Biochemist: Which surface of the Erwinia flagellar protein FliT does this nanobody cover? Here are the two sequences.

Target: MKLAPSLQQNYQHLLQLSQTMLRLANQGDWDTLVTEEAEYAATVKRIEAVTVVTPLTPVALQQLRPLLRHLLDNEIEIRRLVKRRQDELGQLMNNNTQQKNVLKAYGNMAGNVLMHPTASR

Starting nanobody: QVQLQESGGGLVQAGGSLRLSCAASGNIPPSDITGWYRQAPGKERELVAGIGRFAVKVYADSVKGRFTISRDNAKNTVYLQMNSLKPEDTAVYYCAVWDVFRDVADTEYAYWGQGTQVTVSS

Backbone model:
């Protein structure tokens, strides 16, 4: 069965968002990255709604494989860059005892959406 | 290492419903799909349904419209709601985790549960 046009458009949008998020992570624009995560999540939910009505066949899934590969590769690299930033912040804050507790709380919250696969599956 | 535990199989009359559960322990790789295969006596295992990252849901044509796959991320559990069951659905149902980039017929490189028997009487 052919891939529905609205589903194709939503997956293409998801890819565009992941590419934007990767660029923001490379540039160190973490505040904008967090904002873009909301639209990424909303796009996943829109895809979910379409697949409830019109689920993928194995043929349609095979057609999506290159896009899904690209999404996965981008997510892996974004997670790596976010992790590196969290480690850098940890090192910078080690000389200030009061700020260690703030960093731990912030690191646990800010990185979880993309880095918590059981929650986002 | 992923371990899978199926539950919910049993005997049901045609037209009835069953809900299968697959609880996973361990970390499922991000590229993997979790779902269900089934094997009737004398037949090869065949894909039933799968659910994965990026809102991926896939169904075999033979169960589309009758079966619904879902996931509870908090419990790390995948469910298969099976409605309008037919005698042809009689099989051992296996939970499986497989790479989205492999052929769905290639069962050599998947993680498998023990299987749960589903029997649909006429």
């Amino acid at each position: 069965m052919k891939l529905a046009p609205s589903l194709q458009q939503n997956y293409q949008h998801l890819l565009q968002l992941s590419q934007t998020m990767l660029r923001l992570a490379n540039q160190g624009d973490w505040d904008t990255l967090v904002t873009e995560e909301a639209e990424y999540a909303a796009t996943v939910k829109r895809i979910e709604a379409v697949t409830v009505v019109t689920p993928l066949t194995p043929v349609a899934l095979q057609q999506l494989r290159p896009l899904l590969r690209h999404l996965l590769d981008n997510e892996i690299e974004i997670r790596r860059l976010v992790k590196r930033r969290q480690d850098e912040l940890g090192q910078l804050m080690n000389n200030n005892t009061q700020q260690k507790n703030v960093l731990k709380a912030y690191g646990n919250m800010a990185g979880n959406v993309l880095m918590h696969p059981t929650a986002s599956r | 290492q992923v371990q899978l535990q199926e539950s919910g199989g049993g005997l049901v009359q045609a037209g009835g419903s069953l809900r299968l559960s697959c609880a996973a322990s361990g970390n499922i790789p991000p590229s993997d799909i979790t779902g269900w295969y089934r094997q009737a006596p004398g037949k090869e295992r065949e894909l039933v349904a799968g659910i994965g990252r990026f809102a991926v849901k896939v169904y075999a044509d033979s169960v589309k419209g009758r079966f619904t796959i879902s996931r509870d991320n908090a419990k790390n559990t995948v469910y298969l709601q099976m409605n309008s069951l037919k005698p042809e659905d009689t099989a051992v149902y296996y939970c499986a985790v497989w790479d989205v980039f492999r052929d769905v017929a290639d069962t050599e490189y998947a993680y498998w549960g023990q299987g749960t028997q589903v029997t649909v009487s006429s």

Structural biologist: It covers a largely helical face and an adjoining loop, mainly with CDR2 and CDR3. The target offers a hydrophobic patch that includes Leu61, Leu68, Leu71 and Leu72, with the charged Arg65, Arg69 and Glu75 alongside and Pro55 to Thr57 forming the loop. Numbering is sequential along each chain, without an antibody scheme. All the structures and binding effects we discuss are computed, and none has been measured.

Biochemist: With that nanobody as the baseline, what happens to a mutant carrying I28F, R102S and D103E?

Structural biologist: The binder's Ile28, in CDR1, has no steady contact. In CDR3, Arg102 forms a backbone hydrogen bond with the target's Arg65, which Asp103 only grazes. The mutant comes out far behind in the prediction. It has no reliable pose, so contacts cannot tell us which change is responsible.

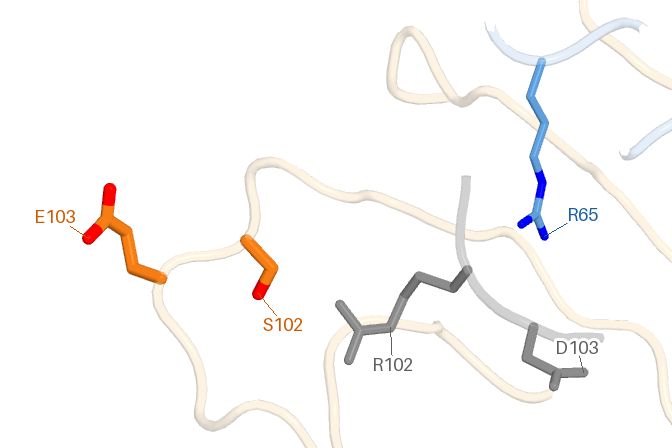
R102S and D103E are laid onto the baseline pose near Arg65, with old side chains in gray, new ones in orange and target residues in blue. These views use one predicted model apiece and draw its polar contacts as dashes; the text counts only contacts that most of the models share.

Biochemist: What about V58P, in CDR2?

Structural biologist: The binder's Val58 rests against the target's Leu56, Thr57, Pro58 and Leu61. The change is predicted to strengthen binding, and this mutant becomes the baseline. Proline keeps only the Leu61 contact, so extra packing does not explain the gain. Its ring restricts the backbone, which may favor a useful shape here.

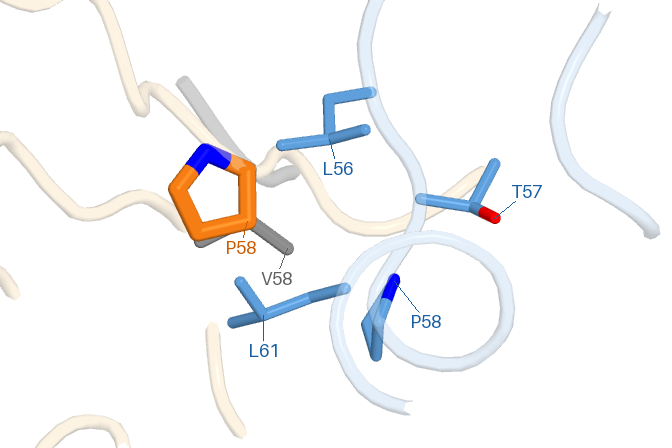
V58P is shown beside the target's Leu56, Thr57, Pro58 and Leu61.

Biochemist: And Y59E, next door?

Structural biologist: The binder's Tyr59 lies against the target's Pro55 and makes a backbone-to-backbone hydrogen bond with Leu56. Glutamate is predicted to be very damaging. Both contacts survive, but the pose shifts and the binder's framework Lys64 loses touch with Pro55. Aromatic rings pack well on proline, and in this setting a flexible, charged side chain may be a poor substitute.

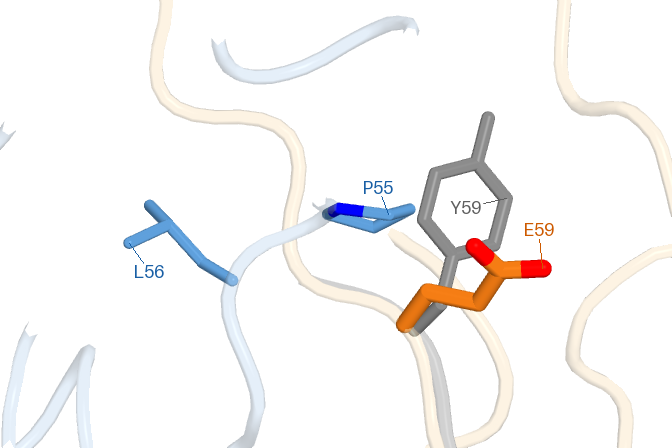
Y59E is shown with the target's Pro55 and Leu56.

Biochemist: How does R102I fare?

Structural biologist: The binder's Arg102 contributes its backbone hydrogen bond to the target's Arg65. Isoleucine is predicted to be tolerated, with no real gain, so the baseline stays. The bond persists, which suggests that it does not depend on the arginine side chain.

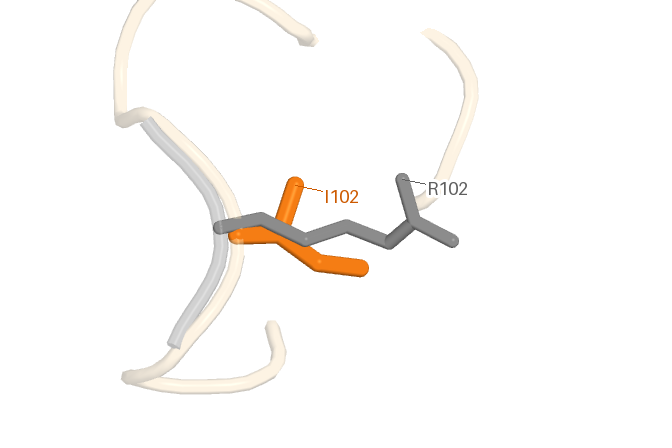
R102I is shown with no target residue close enough to be drawn.

Biochemist: Suppose we combine T34I, P58V and V100L.

Structural biologist: The binder's Thr34, in CDR1, has no steady contact, and its Pro58 touches the target's Leu61. Val100, in CDR3, also touches Leu61 and has a backbone hydrogen bond with Arg65. This mutant comes out behind in the prediction. Ile34 makes no steady contact either, Val58 regains its original partners, and the binder's Val56 now reaches Leu61. Leu100 packs against Leu61 and Leu68 but lacks the Arg65 bond. Losing that bond or undoing the proline could outweigh the added packing, though the effects cannot be separated.

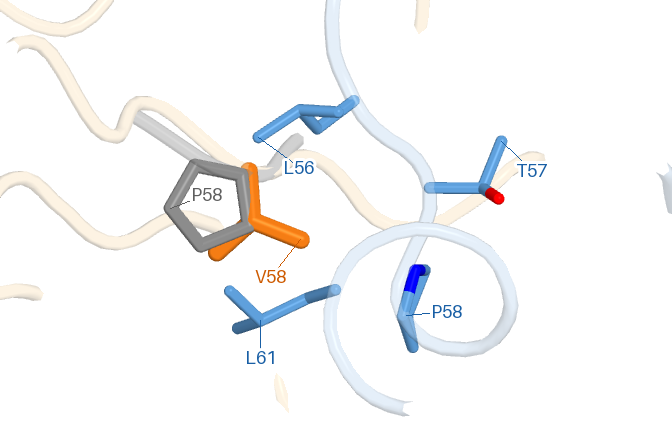
P58V is shown against the target's Leu56, Thr57, Pro58 and Leu61.

Biochemist: What does F101W do in CDR3?

Structural biologist: The binder's Phe101 lies across the target's Arg65, Leu68, Arg69 and Leu72. Tryptophan is predicted to weaken binding, so phenylalanine stays. Trp101 keeps Arg69 and Leu72 and has a backbone hydrogen bond with Arg65, but it leaves Leu68, while the binder's Val100 comes away from Leu61. The larger ring probably fits less well against this helix.

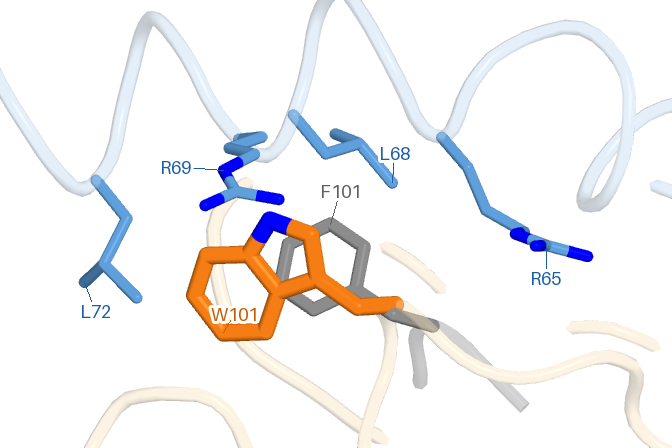
F101W is shown among the target's Arg65, Leu68, Arg69 and Leu72.

Biochemist: And P29L, in CDR1?

Structural biologist: The binder's Pro29 has no lasting contact with the target. The change is predicted to be advantageous and joins V58P in the baseline. Leucine has no lasting contact either, so the interface offers no explanation. Removing a proline might let CDR1 settle differently, but that is conjecture.

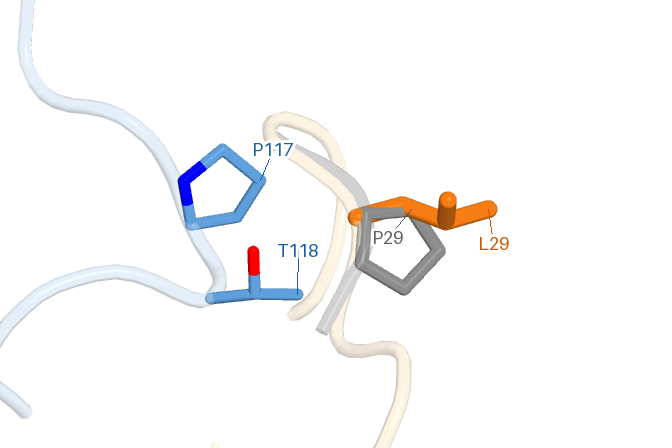
P29L is shown with the target's Pro117 and Thr118.

Biochemist: What does Y59E do on this new baseline?

Structural biologist: The binder's Tyr59 still meets the target's Pro55 and bonds to the Leu56 backbone. The mutant falls far behind in the prediction, and this time no dependable pose emerges. Leu29 evidently does not make up for the substitution.

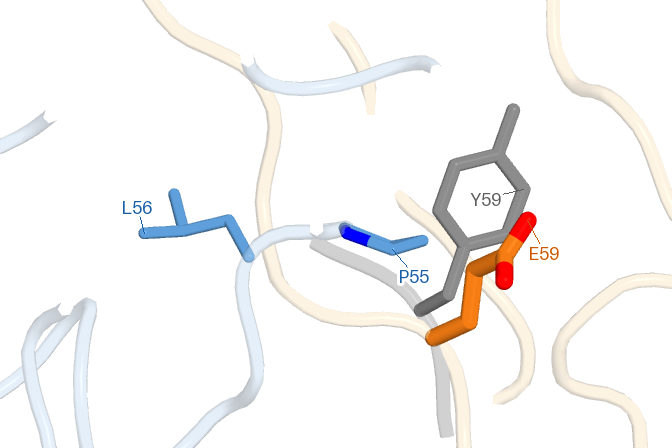
Y59E is laid onto the baseline pose beside the target's Pro55 and Leu56.

Biochemist: And R102I, now that the binder has Leu29?

Structural biologist: Arg102 has the same backbone hydrogen bond with the target's Arg65. The prediction is again essentially level, and the change is not carried forward. Ile102 retains the bond, further evidence that the main chain does the work here.

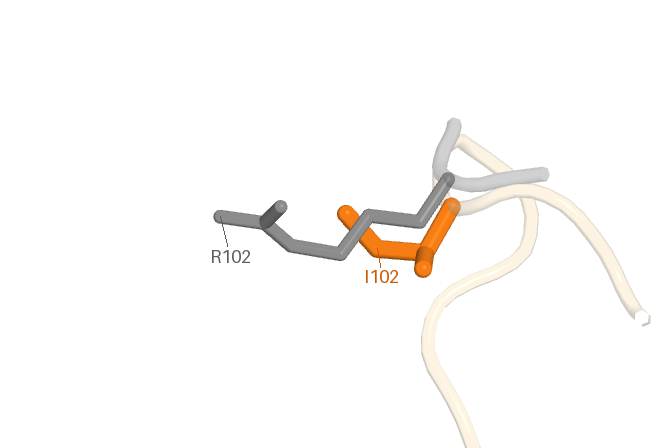
R102I is shown on the Leu29 baseline, with no target residue near enough to appear.

Biochemist: What about D103W?

Structural biologist: The binder's Asp103 just brushes the target's Arg65. Tryptophan is predicted to weaken binding greatly. It finds the target's Gln62, but the binder's Pro58 loses its hold on Leu61. The bulky ring may disturb how the binder sits, and removing a negative charge near Arg65 could add to the cost.

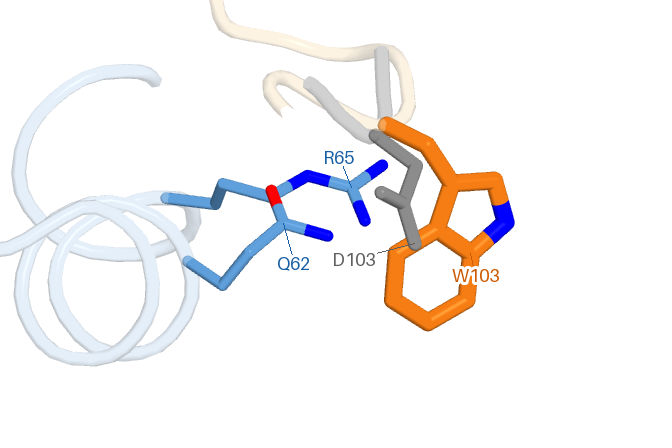
D103W is shown with the target's Gln62 and Arg65.

Biochemist: How does a small polar residue do at 59, with Y59S?

Structural biologist: It replaces the binder's tyrosine that covers the target's Pro55 and bonds to the Leu56 backbone. The prediction puts this mutant far behind. Ser59 keeps the hydrogen bond but loses the Pro55 packing, so the backbone bond alone seems insufficient on this baseline.

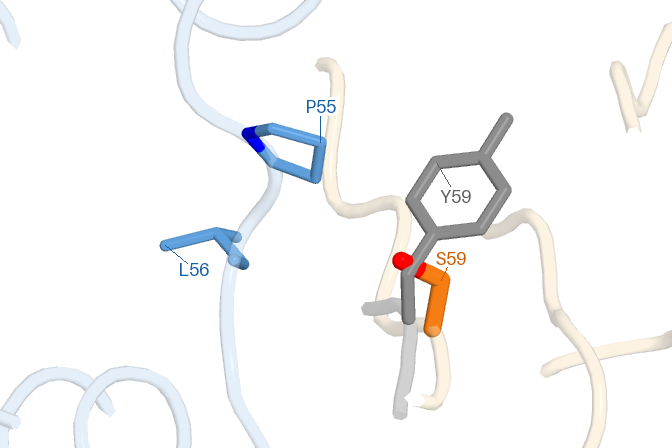
Y59S is shown beside the target's Pro55 and Leu56.

Biochemist: Take P58V, Y59E and R102I together.

Structural biologist: In the baseline, the binder's Pro58 touches the target's Leu61, Tyr59 engages Pro55 and Leu56, and Arg102 bonds to Arg65. The combination is predicted to be severely damaging. No trustworthy pose results, so I cannot assign contacts. The outcome resembles Y59E alone, and the other two changes do not rescue it.

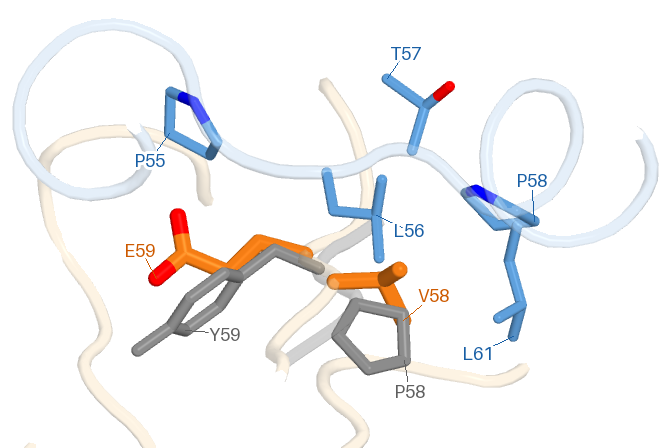
P58V and Y59E are laid onto the baseline pose along the target's Pro55 to Pro58 and Leu61.

Biochemist: What happens with R53K, F101Q and D103E?

Structural biologist: The binder's Arg53, in CDR2, forms a salt bridge with the target's Glu75, sits near the like-charged Arg79 and hydrogen bonds to the Met115 backbone. Phe101 spans Arg65, Leu68, Arg69 and Leu72, while Asp103 skims Arg65. This mutant comes out behind in the prediction. Lys53 keeps the salt bridge and remains near Arg79, but drops the Met115 bond. Neither Gln101 nor Glu103 holds a steady contact, and the pose shifts. The binder's Pro58 gains the target's Leu56, but Val100 leaves Leu61, and both Val100 and Arg102 lose their bonds with Arg65. Losing the aromatic ring plausibly loosens CDR3, although this mutant does not isolate it.

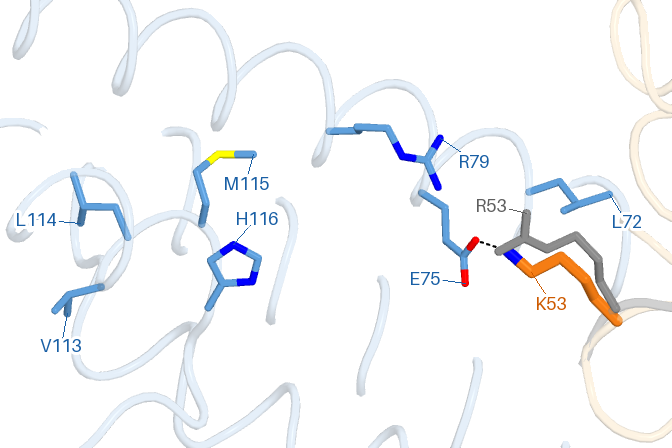
R53K is shown with the target's Leu72, Glu75, Arg79 and Val113 to His116.

Biochemist: And S31Y with F54R and F101Y?

Structural biologist: The binder's Ser31, in CDR1, scarcely reaches the target's Leu72. Phe54, in CDR2, has a backbone hydrogen bond with Tyr11 and nestles against Leu14, Leu68, Leu71, Leu72 and Glu75. Phe101 covers its usual stretch from Arg65 to Leu72. Together the changes are predicted to weaken binding sharply, and the model settles on no credible pose. Placing a charged arginine among leucines is a likely cause, but either tyrosine could contribute.

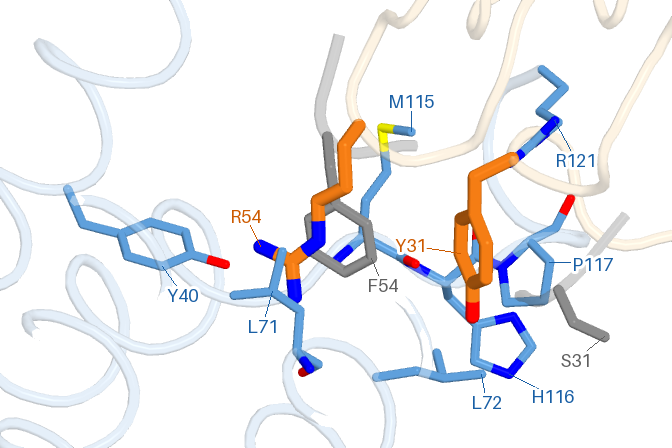
F54R and S31Y are laid onto the baseline pose near the target's Tyr40, Leu71, Leu72, Met115 to Pro117 and Arg121.

Biochemist: What about V56I, P58V and Y59E, all in CDR2?

Structural biologist: The binder's Val56 touches the target's Leu68, its Pro58 touches Leu61, and Tyr59 engages Pro55 and Leu56. This mutant comes out ahead in the prediction, and all three changes enter the baseline. Ile56 reaches both Leu61 and Leu68, Val58 meets the target's Pro58 and Leu61, and Glu59 keeps both of tyrosine's contacts. The binder's Ala55 gains a backbone hydrogen bond with Thr51, and its Lys57 packs against Thr51 and Val52. In exchange, the binder's Phe54 leaves Leu68 and its Lys64 leaves Pro55.

CDR2 seems to reseat in a way that accommodates glutamate. The earlier mutant with P58V and Y59E lacked Ile56, which points to that extra methyl group, but it also carried R102I, and V56I is never seen alone. The credit belongs to the combination.

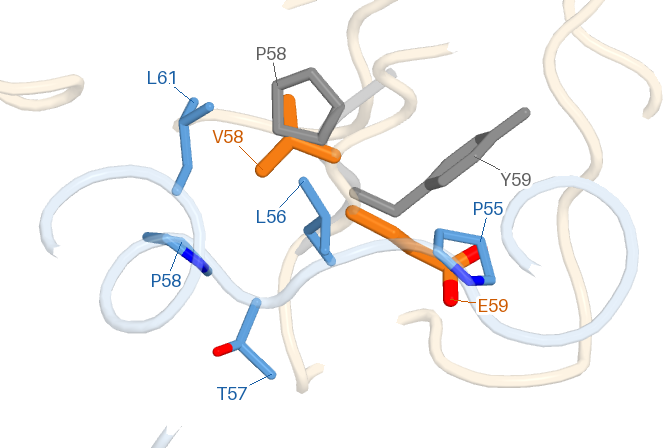
P58V and Y59E are shown along the target's Pro55 to Pro58 and Leu61.

Biochemist: And N27Y, in CDR1?

Structural biologist: The binder's Asn27 has no stable partner on the target. Tyrosine is predicted to be damaging and is not kept. It finds no stable partner either, so the contacts leave the loss unexplained.

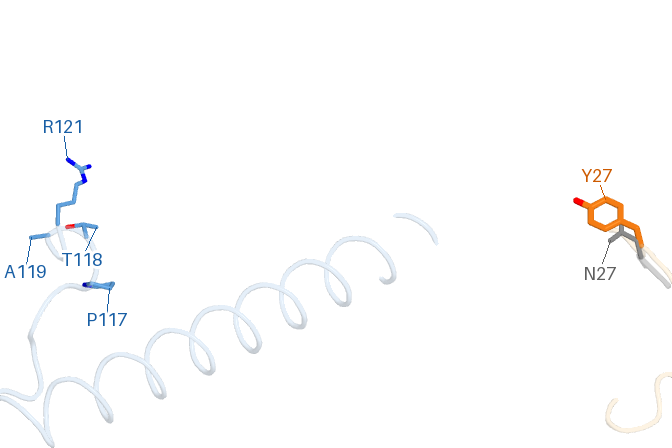
N27Y is shown with the target's Pro117, Thr118, Ala119 and Arg121.

Biochemist: Which design comes out best overall?

Structural biologist: The one carrying P29L, V56I and Y59E, with position 58 back at valine. It is far ahead of the start in the prediction, and its interface is modelled with confidence.

Final nanobody: QVQLQESGGGLVQAGGSLRLSCAASGNILPSDITGWYRQAPGKERELVAGIGRFAIKVEADSVKGRFTISRDNAKNTVYLQMNSLKPEDTAVYYCAVWDVFRDVADTEYAYWGQGTQVTVSS

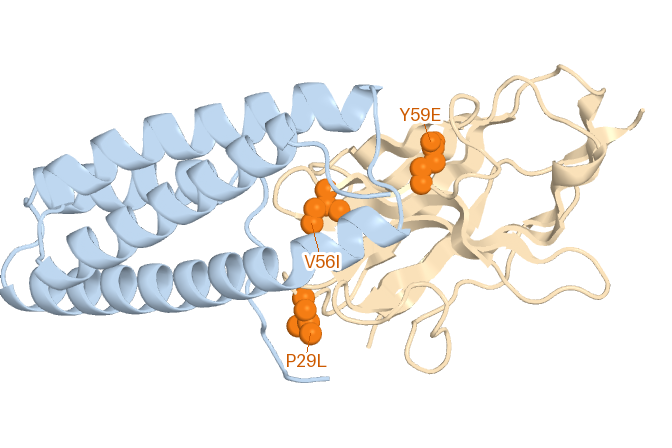
The final complex is shown with the target in pale blue, the binder in pale orange and side chains that differ from the start as orange spheres.

Biochemist: So what does this target want from a binder?

Structural biologist: The predictions favor hydrophobic side chains of the right size along its leucine patch. That means the binder's Phe54 against Leu14, Leu71 and Leu72, Phe101 against Leu68, Leu72 and the neighboring arginines, and Ile56, Val58 and Val100 around Leu61. A positive residue at 53 pairs with the target's Glu75. Backbone hydrogen bonds link the binder's 54 and 55 to Tyr11 and Thr51, 57 and 59 to Leu56, and 100 and 102 to Arg65.

Position 102 accepts arginine or isoleucine, and leucine is favored over proline at 29 without a steady contact. Position 59 appears to need a side chain that reaches the target's Pro55, with glutamate favored only alongside Ile56 and Val58. The predictions argue against serine there, tryptophan at 101 or 103, tyrosine at 27, and combinations that put polar or charged residues in place of the two phenylalanines.